Mutating a minibinder against a Xylariales protein

The target is the putative CND01770-like protein from Xylariales, or possibly one domain of it.

Target sequence: MLSTPHKPTEIISGRITDYAVPTCRDGAGNIRCTALFPVKNATCYTIRWRTEGVLTHTTAEVRSAVQGRLLYYRDTNGDWTPDAHRLVYLDFMPKVPGTGNSTVAYRVTTCE

Starting binder sequence: GSEVERIFRGYYRKIQKLVKRNDLDATEKTVKIAYREVMKHKDQVSPFRVLVYEVFYEETLEYVREKRREQQ

Backbone model:
């Protein structure tokens, strides 16, 4: 087999600091997200994140930007293939409620 | 954040509330206004941000259309 090169394309990356849970909304319903990104039907995306600070066990949700509907849920890095063209955002939540400052560093690419 | 980003976030918050209330006419009106206002400044933002605004506009209108069809 000769090579079949495929390089992941970065879609978005960033860091969310001083976050409340969930990272994109507060208890008053204010939207704090700036990490909206488009996804294509049938394209595979890899979602990676890590938490720095006191919260080391977080989950990632991918939600539609328009409805806030849960489209994808992972408790570890993983791949997702959407079923439609959509605008989405990532929302990060601790598995176990906790306190203290935390940072989530995240990166979304196409799959390898 | 940029002035365009602040404008977009304000409309985004409003549209999310209108969607939750199932106010389809207001949602449609508001997203059209939002698109016009943010796109006035498209030369001040990256092509990626322009794409975000375009997909948001398109998806919001599609949502309104789908919801109207379901209610008829």
């Amino acid at each position: 087999m000769l090579s079949t090169p495929h390089k992941p394309t970065e879609i978005i990356s960033g860091r969310i600091t001083d976050y409340a849970v969930p990272t994109c909304r507060d208890g008053a319903g204010n939207i704090r997200c700036t990490a909206l990104f488009p996804v294509k039907n049938a394209t595979c995306y890899t979602i990676r994140w890590r938490t720095e600070g006191v919260l080391t066990h977080t989950t990632a949700e991918v939600r539609s930007a328009v409805q806030g509907r849960l489209l994808y849920y992972r408790d570890t890095n993983g791949d997702w293939t959407p079923d439609a063209h959509r605008l989405v955002y990532l929302d990060f939540m601790p598995k176990v409620p906790g306190t203290g400052n935390s940072t989530v560093a995240y990166r979304v690419t196409t799959c390898e | 954040g940029s002035e365009v980003e602040r404008i977009f976030r304000g409309y985004y918050r409003k549209i999310q509330k209108l969607v939750k209330r199932n106010d389809l006419d207001a949602t449609e009106k508001t997203v059209k206004i939002a698109y016009r206002e943010v796109m006035k400044h498209k030369d001040q933002v990256s092509p990626f941000r322009v794409l975000v605004y375009e997909v948001f506009y398109e998806e919001t209108l599609e949502y309104v259309r789908e919801k109207r069809r379901e209610q008829q």

Every structure here, and every verdict on whether a mutation strengthens, weakens or preserves binding, is computed rather than measured.

V55I in the starting binder: keep or toss, as far as binding goes? Prediction: keep; binding improves. In the binder's third helix, V55 rests against target R86 and L87, whereas isoleucine, one carbon larger, meets target P38. Binder L51 gives up its own contact with P38, and binder E59 moves from target V66 onto L87. The larger side chain may fit this mostly nonpolar patch better. This variant becomes the incumbent, the best design so far and the one to which new mutations are applied.

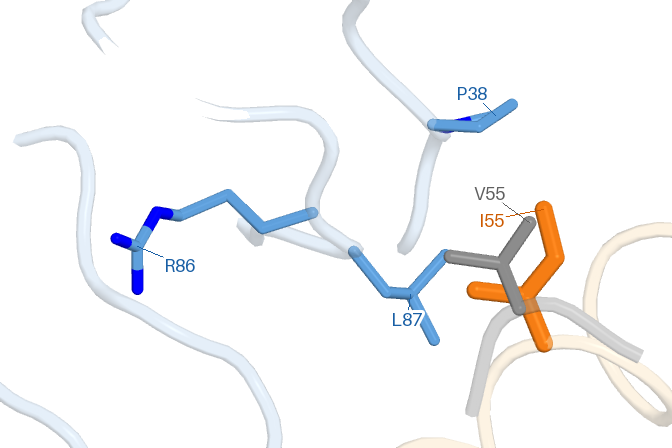
V55I beside target P38, R86 and L87, with the old side chain in gray, the new one in orange and target residues in blue. These views use one predicted model apiece and draw its polar contacts as dashes; the text follows the consensus of the predictions, so the two can differ.

Does the variant with Y12W and Y63H bind better than the incumbent? Prediction: yes, it is the better binder. In the first helix, binder Y12 touches target C33, L36 and A65. Tryptophan leaves C33 but adds target I31, T34 and Y89, while preserving a hydrogen bond to the A65 backbone. In the third helix, binder H63 lies against target V66 and Q67 as tyrosine does, and adds a hydrogen bond to Q67. The broader ring at 12 or the new bond at 63 could each help, but their effects cannot be separated. Both mutations join V55I in the incumbent.

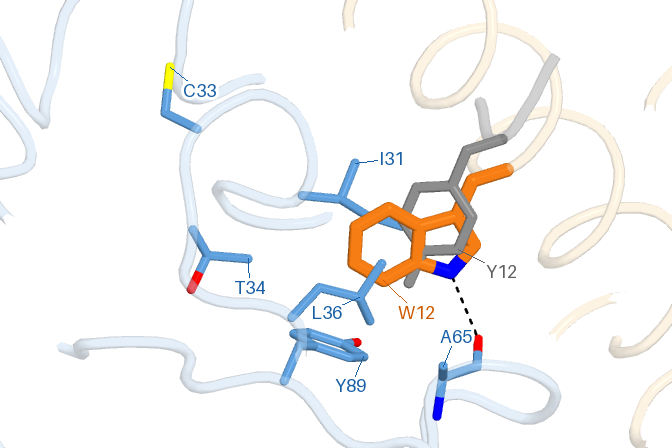
Y12W among target I31, C33, T34, L36, A65 and Y89.

Should we worry that R21Q might wreck binding? Prediction: no, it seems to leave binding alone. Neither arginine nor glutamine at this first-helix position makes lasting contact with the target, which probably explains why removing the charge matters so little. The incumbent stays.

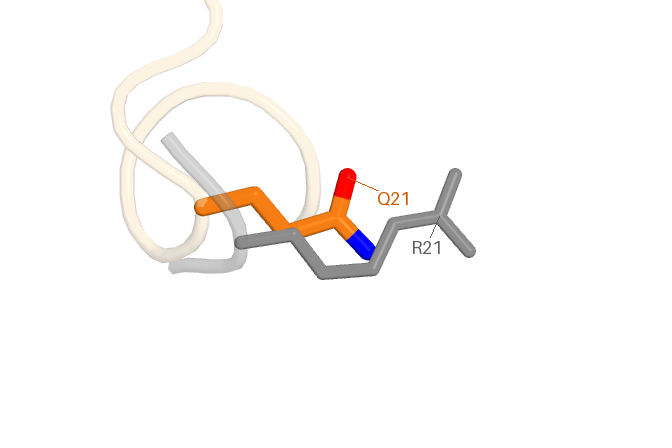
R21Q, with no target residue near enough to draw.

R9F: keep or toss? Prediction: either; binding is about the same. Binder R9, in the first helix, hydrogen bonds to the backbone of target I31 and T34 and leans on target R32. A phenylalanine side chain cannot form those bonds and settles against target P22 and T23 instead. The new contacts may offset the old, or neither set may contribute much. The incumbent retains R9.

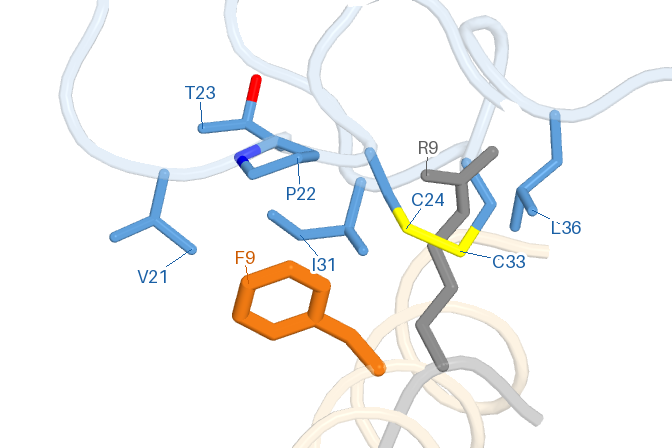
R9F near target P22, T23, I31 and their neighbors.

Is the variant with F48L and T60A an improvement on the incumbent? Prediction: no, it is a poorer binder. Both positions lie in the third helix. The ring of binder F48 sits against target I12, F37 and P38, but the smaller leucine finds no stable partner. Binder A60 meets target V66, which threonine only grazes. Losing the ring's hydrophobic contacts is the likelier cause, although neither mutation is tested alone. Both are dropped.

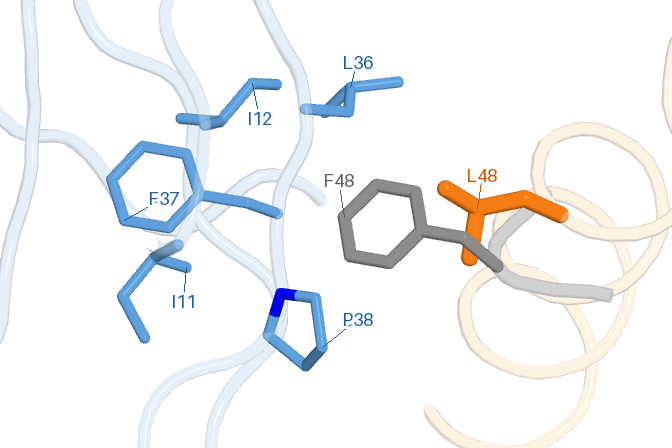
F48L beside target I11, I12, L36, F37 and P38.

Is there reason to fear that I33E with E59D spoils binding? Prediction: no, binding appears to hold. Binder position 33, in the second helix, has no consistent target contact before or after. In the third helix, binder E59 lies along target R86 and L87 and hydrogen bonds to the L87 backbone. The shorter aspartate retains only the R86 contact, suggesting that the bond is dispensable while a negative charge remains near that arginine. The incumbent is unchanged.

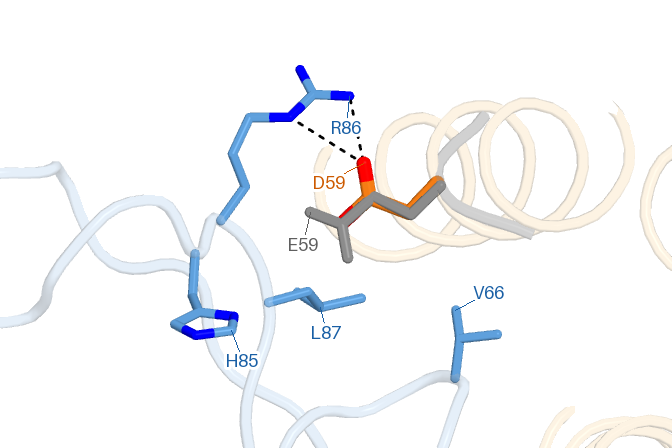
E59D with target V66, H85, R86 and L87.

F48L with F56M: keep or toss? Prediction: toss; binding worsens greatly. Binder L48 reaches only target P38, giving up I12 and F37. Binder F56, also in the third helix, covers target A65, V66 and L87, of which methionine retains just L87. The binder shifts on the target, and its W12 loses both the bond to the target A65 backbone and the contact with target Y89. Removing both aromatic rings plausibly unseats the helix, though each mutation's share is uncertain.

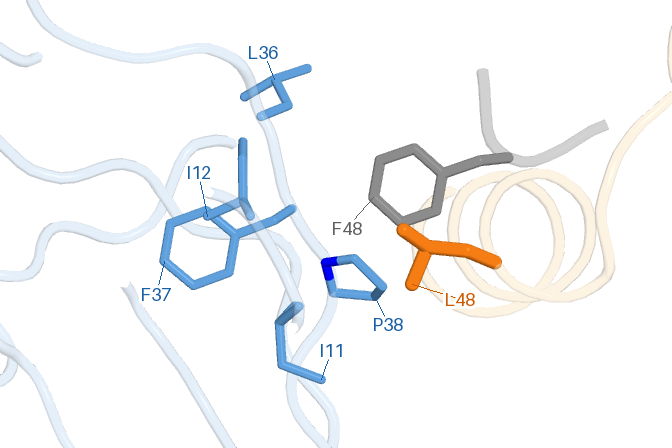
F48L and the target patch of I11, I12, L36, F37 and P38.

Do V19G and V52P together make a better binder than the incumbent? Prediction: no, a far poorer one. Glycine in the first helix loses the contacts of binder V19 with target V66 and Q67. In the third helix, binder V52 touches target L36 and L87, while proline meets target P38, R86 and L87 in an altered binding position. Glycine is very flexible and proline lacks the backbone hydrogen that a helix uses for bonding, so either could disturb the binder's shape. Neither is carried forward.

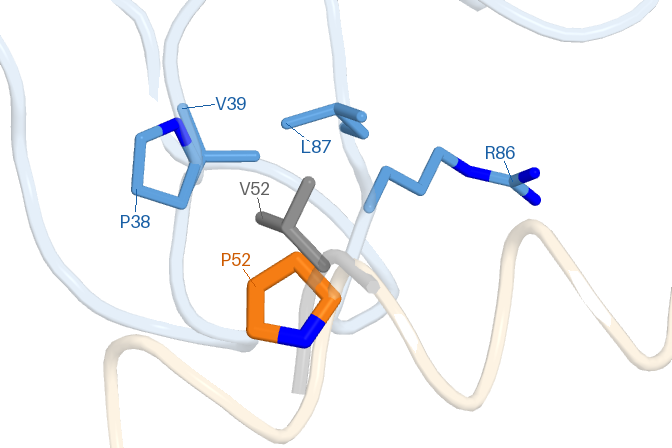
V52P near target P38, V39, R86 and L87, with the old binder overlaid on the new pose.

Should E59M make us nervous about binding? Prediction: yes, binding is expected to fall sharply. Methionine touches target P38 and H85 as well as R86 and L87, but lacks glutamate's charge and its hydrogen bond to the L87 backbone. The binder moves, and its R9 loses the bond to the target T34 backbone. Since the aspartate variant manages without the L87 bond, the missing negative charge near target R86 is the more plausible explanation. E59 stays.

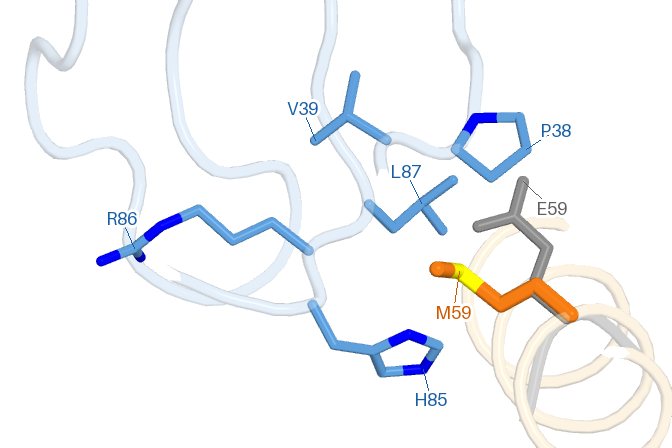
E59M near target P38, H85, R86 and L87, with the old binder superimposed on the new pose.

F8Q with F56R: keep or toss? Prediction: toss; binding is much weaker. In the incumbent, first-helix F8 rests on target L36, and binder F56 on target A65, V66 and L87. The variant cannot be placed reliably on the target, so its contacts are unknown. Putting polar or charged groups against these nonpolar residues is probably costly, but neither mutation can be singled out.

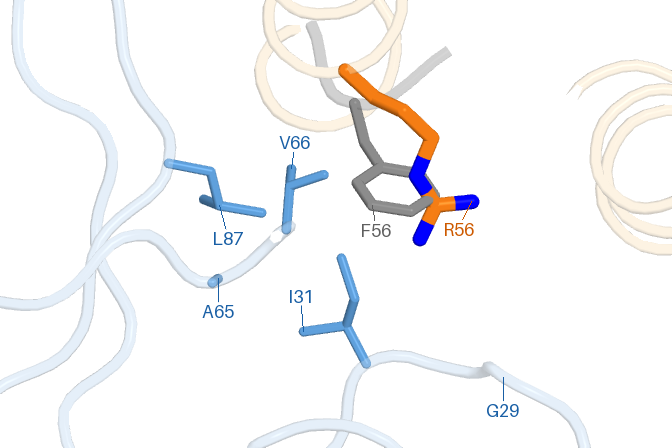
F56R with target G29, I31, A65, V66 and L87.

Would V52I with E59A outdo the incumbent? Prediction: no, this variant binds less well. Isoleucine at binder position 52 keeps target L36 but trades L87 for F37, while binder F48 loses its contact with that same F37. Alanine at binder position 59 abandons target R86 and L87 and only brushes V66. The result fits a need for an acidic residue at 59, though crowding by the isoleucine could also contribute. Both mutations are discarded.

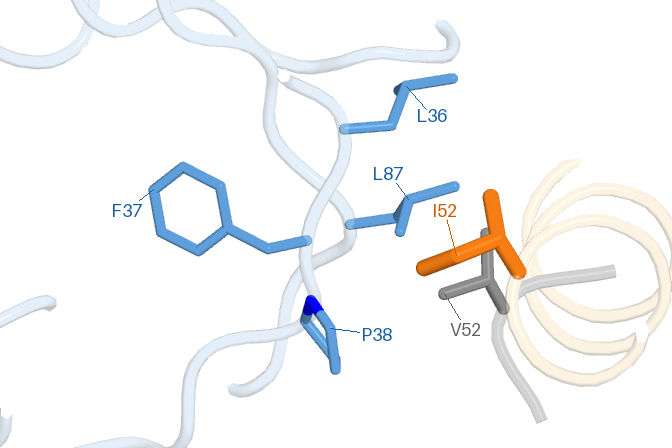
V52I beside target L36, F37, P38 and L87.

Could R9N with R49Q ruin binding? Prediction: no, binding looks much as before. Asparagine gives up the bonds from binder R9 to the backbone of target I31 and T34, and merely skims target V21, P22 and T23. In the third helix, glutamine loses the bond from binder R49 to the target L36 backbone. Such bonds may add little because water can satisfy the same groups. The incumbent keeps both arginines.

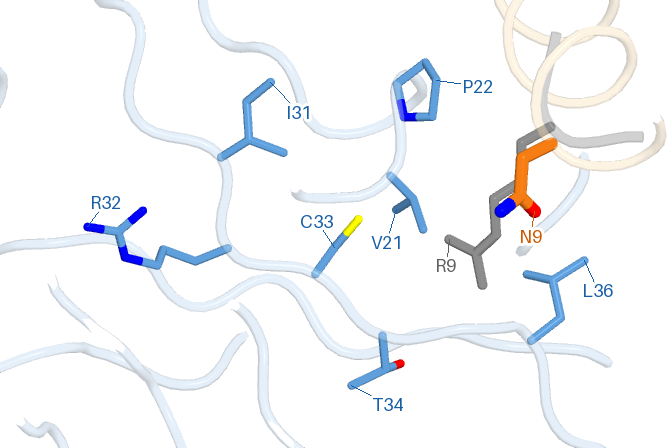
R9N near target V21, P22, I31, R32 and T34.

Q16V: keep or toss? Prediction: either; binding is essentially unaffected. Binder Q16, in the first helix, hydrogen bonds to the target A65 backbone and touches target Q67, whereas valine makes only glancing contact with target A65 and V66. Elsewhere, binder R13 gains a salt bridge to target D26, and binder H63 loses its bond to target Q67. The gains and losses may roughly cancel. Q16 remains in the incumbent.

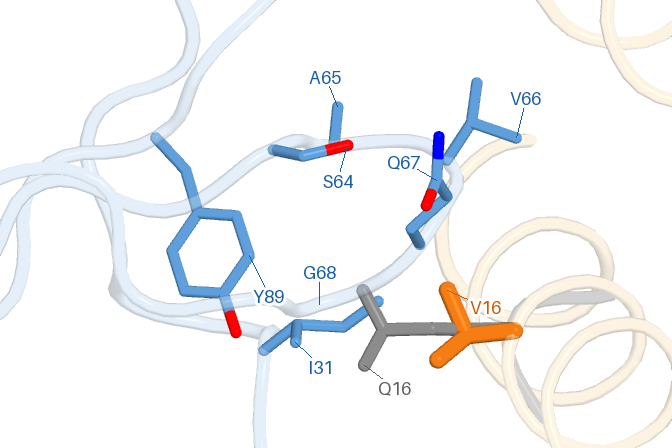
Q16V beside target A65, V66, Q67 and nearby residues.

Is the variant with V19A and F48V a better binder than the incumbent? Prediction: no, it is far worse. Alanine at binder position 19 still reaches target Q67 but no longer V66. Valine at binder position 48 loses hold of target I12, F37 and P38. Both mutations shrink hydrophobic side chains and probably leave nonpolar target surface uncovered. This agrees with the other variants lacking F48, without isolating that position. The incumbent stands.

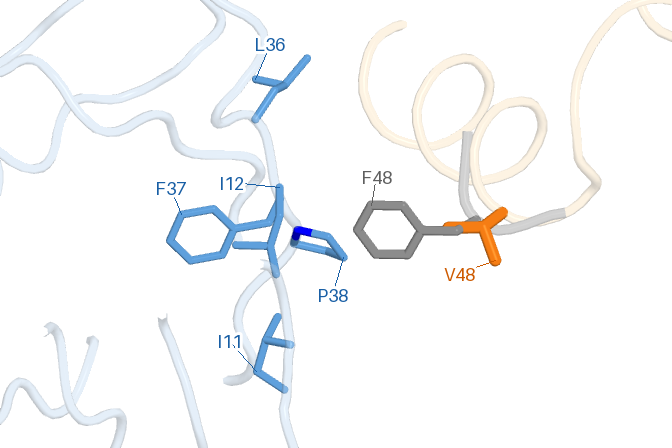
F48V with target I11, I12, L36, F37 and P38.

Need we worry about R9K with H63T? Prediction: no, binding seems undisturbed. Lysine preserves the charge of binder R9 but not its bonds to the target backbone, only brushing target I31 through T34. Threonine at binder position 63 stays against target V66 and Q67 without histidine's hydrogen bond to Q67, which suggests that this bond is not essential either. Neither mutation is adopted.

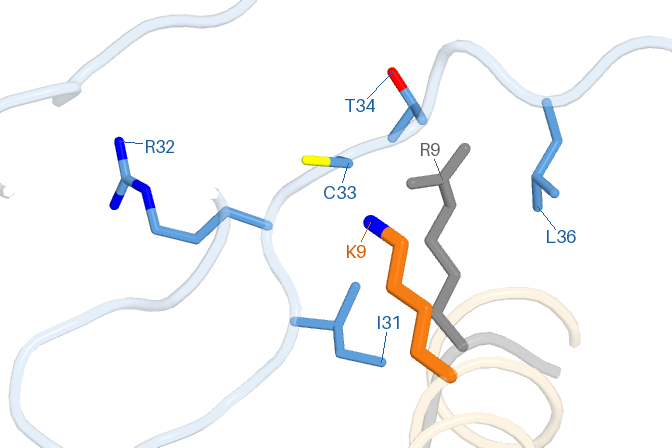
R9K near target I31, R32, C33, T34 and L36.

F56H: keep or toss? Prediction: either; binding stays about level. Histidine keeps the contact of binder F56 with target L87 but loses A65 and V66, while binder E59 moves from target L87 to V66. A smaller, more polar ring appears sufficient, so a flat shape against L87 may matter more than covering the whole patch. The incumbent retains F56.

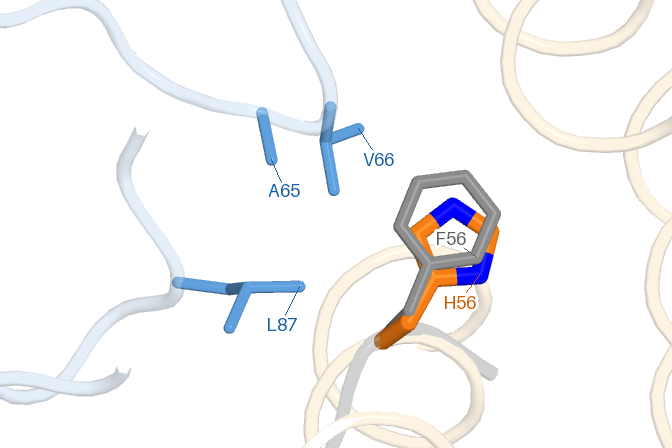
F56H beside target A65, V66 and L87.

Does F56Q give a better binder than the incumbent? Prediction: no, a much poorer one. Like histidine, glutamine retains target L87 and loses A65 and V66, so those contacts alone do not explain the difference. Here, however, the binder changes position, with its W12 leaving target Y89 and its V19 leaving target Q67. A rigid ring at 56 may seat the binder in a way that a flexible chain cannot. The mutation is rejected.

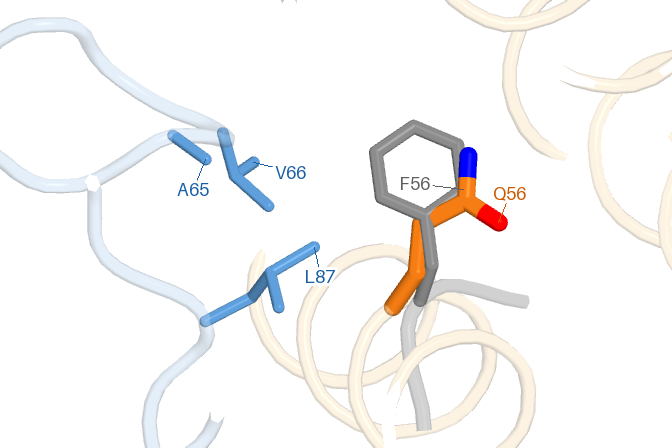
F56Q beside target A65, V66 and L87.

Should we be concerned that Q16M with F56N might wreck binding? Prediction: yes, binding is expected to worsen greatly. Methionine cannot supply the hydrogen bond from binder Q16 to the target A65 backbone, and asparagine removes the ring facing target A65, V66 and L87. No trustworthy arrangement of the complex emerges, so new contacts cannot be described. Given the results for Q16V and F56Q, position 56 is the stronger suspect. Neither mutation is kept.

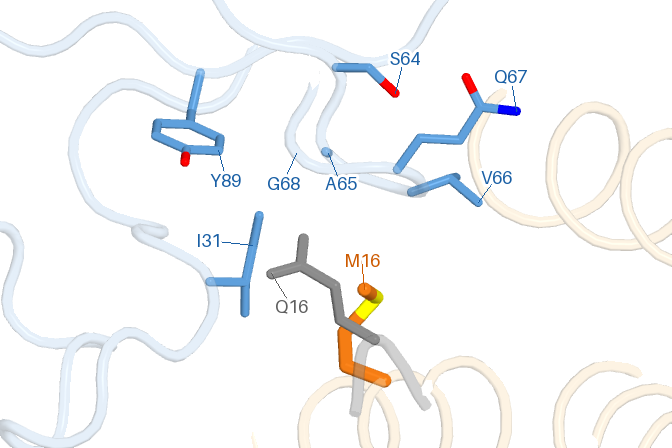
Q16M near target S64, A65, V66, Q67 and Y89.

The best design overall carries V55I, Y12W and Y63H. It is predicted to bind far better than the starting binder, and its interface is modelled with confidence.

Final binder sequence: GSEVERIFRGYWRKIQKLVKRNDLDATEKTVKIAYREVMKHKDQVSPFRVLVYEIFYEETLEHVREKRREQQ

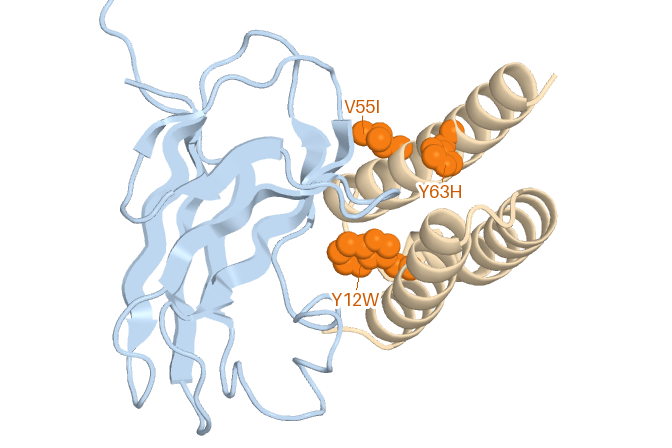
The whole final complex, with the target in pale blue, the binder in pale orange and the side chains from Y12W, V55I and Y63H as orange spheres.

The predictions favor a binder whose first and third helices cover the target's nonpolar residues with aromatic and branched side chains. On the first helix, that means tryptophan at 12, spanning target I31, T34, L36, A65 and Y89, although its benefit is seen only together with Y63H. Binder F8 on target L36 and binder V19 on target V66 and Q67 also look worth preserving, on the evidence of paired mutations.

On the third helix, the predictions favor phenylalanine at 48 against target I12, F37 and P38, and valine at 52 against target L36 and L87, again judging from pairs. Single mutations support isoleucine at 55, which ends up against target P38 and L87, and an aromatic ring at 56, either phenylalanine or histidine, against target L87. Binder position 59 appears to need an acidic side chain beside target R86, with glutamate and aspartate both serving.

Binder positions 9, 16, 49 and 63 can give up their hydrogen bonds with little predicted cost, and positions 21 and 33, outside the interface, accept the changes tried. What the predictions discourage is shrinking the hydrophobic side chains at 19 and 48, replacing the ring at 56 with a nonaromatic chain, removing the charge at 59, and placing glycine or proline within the contacting helices.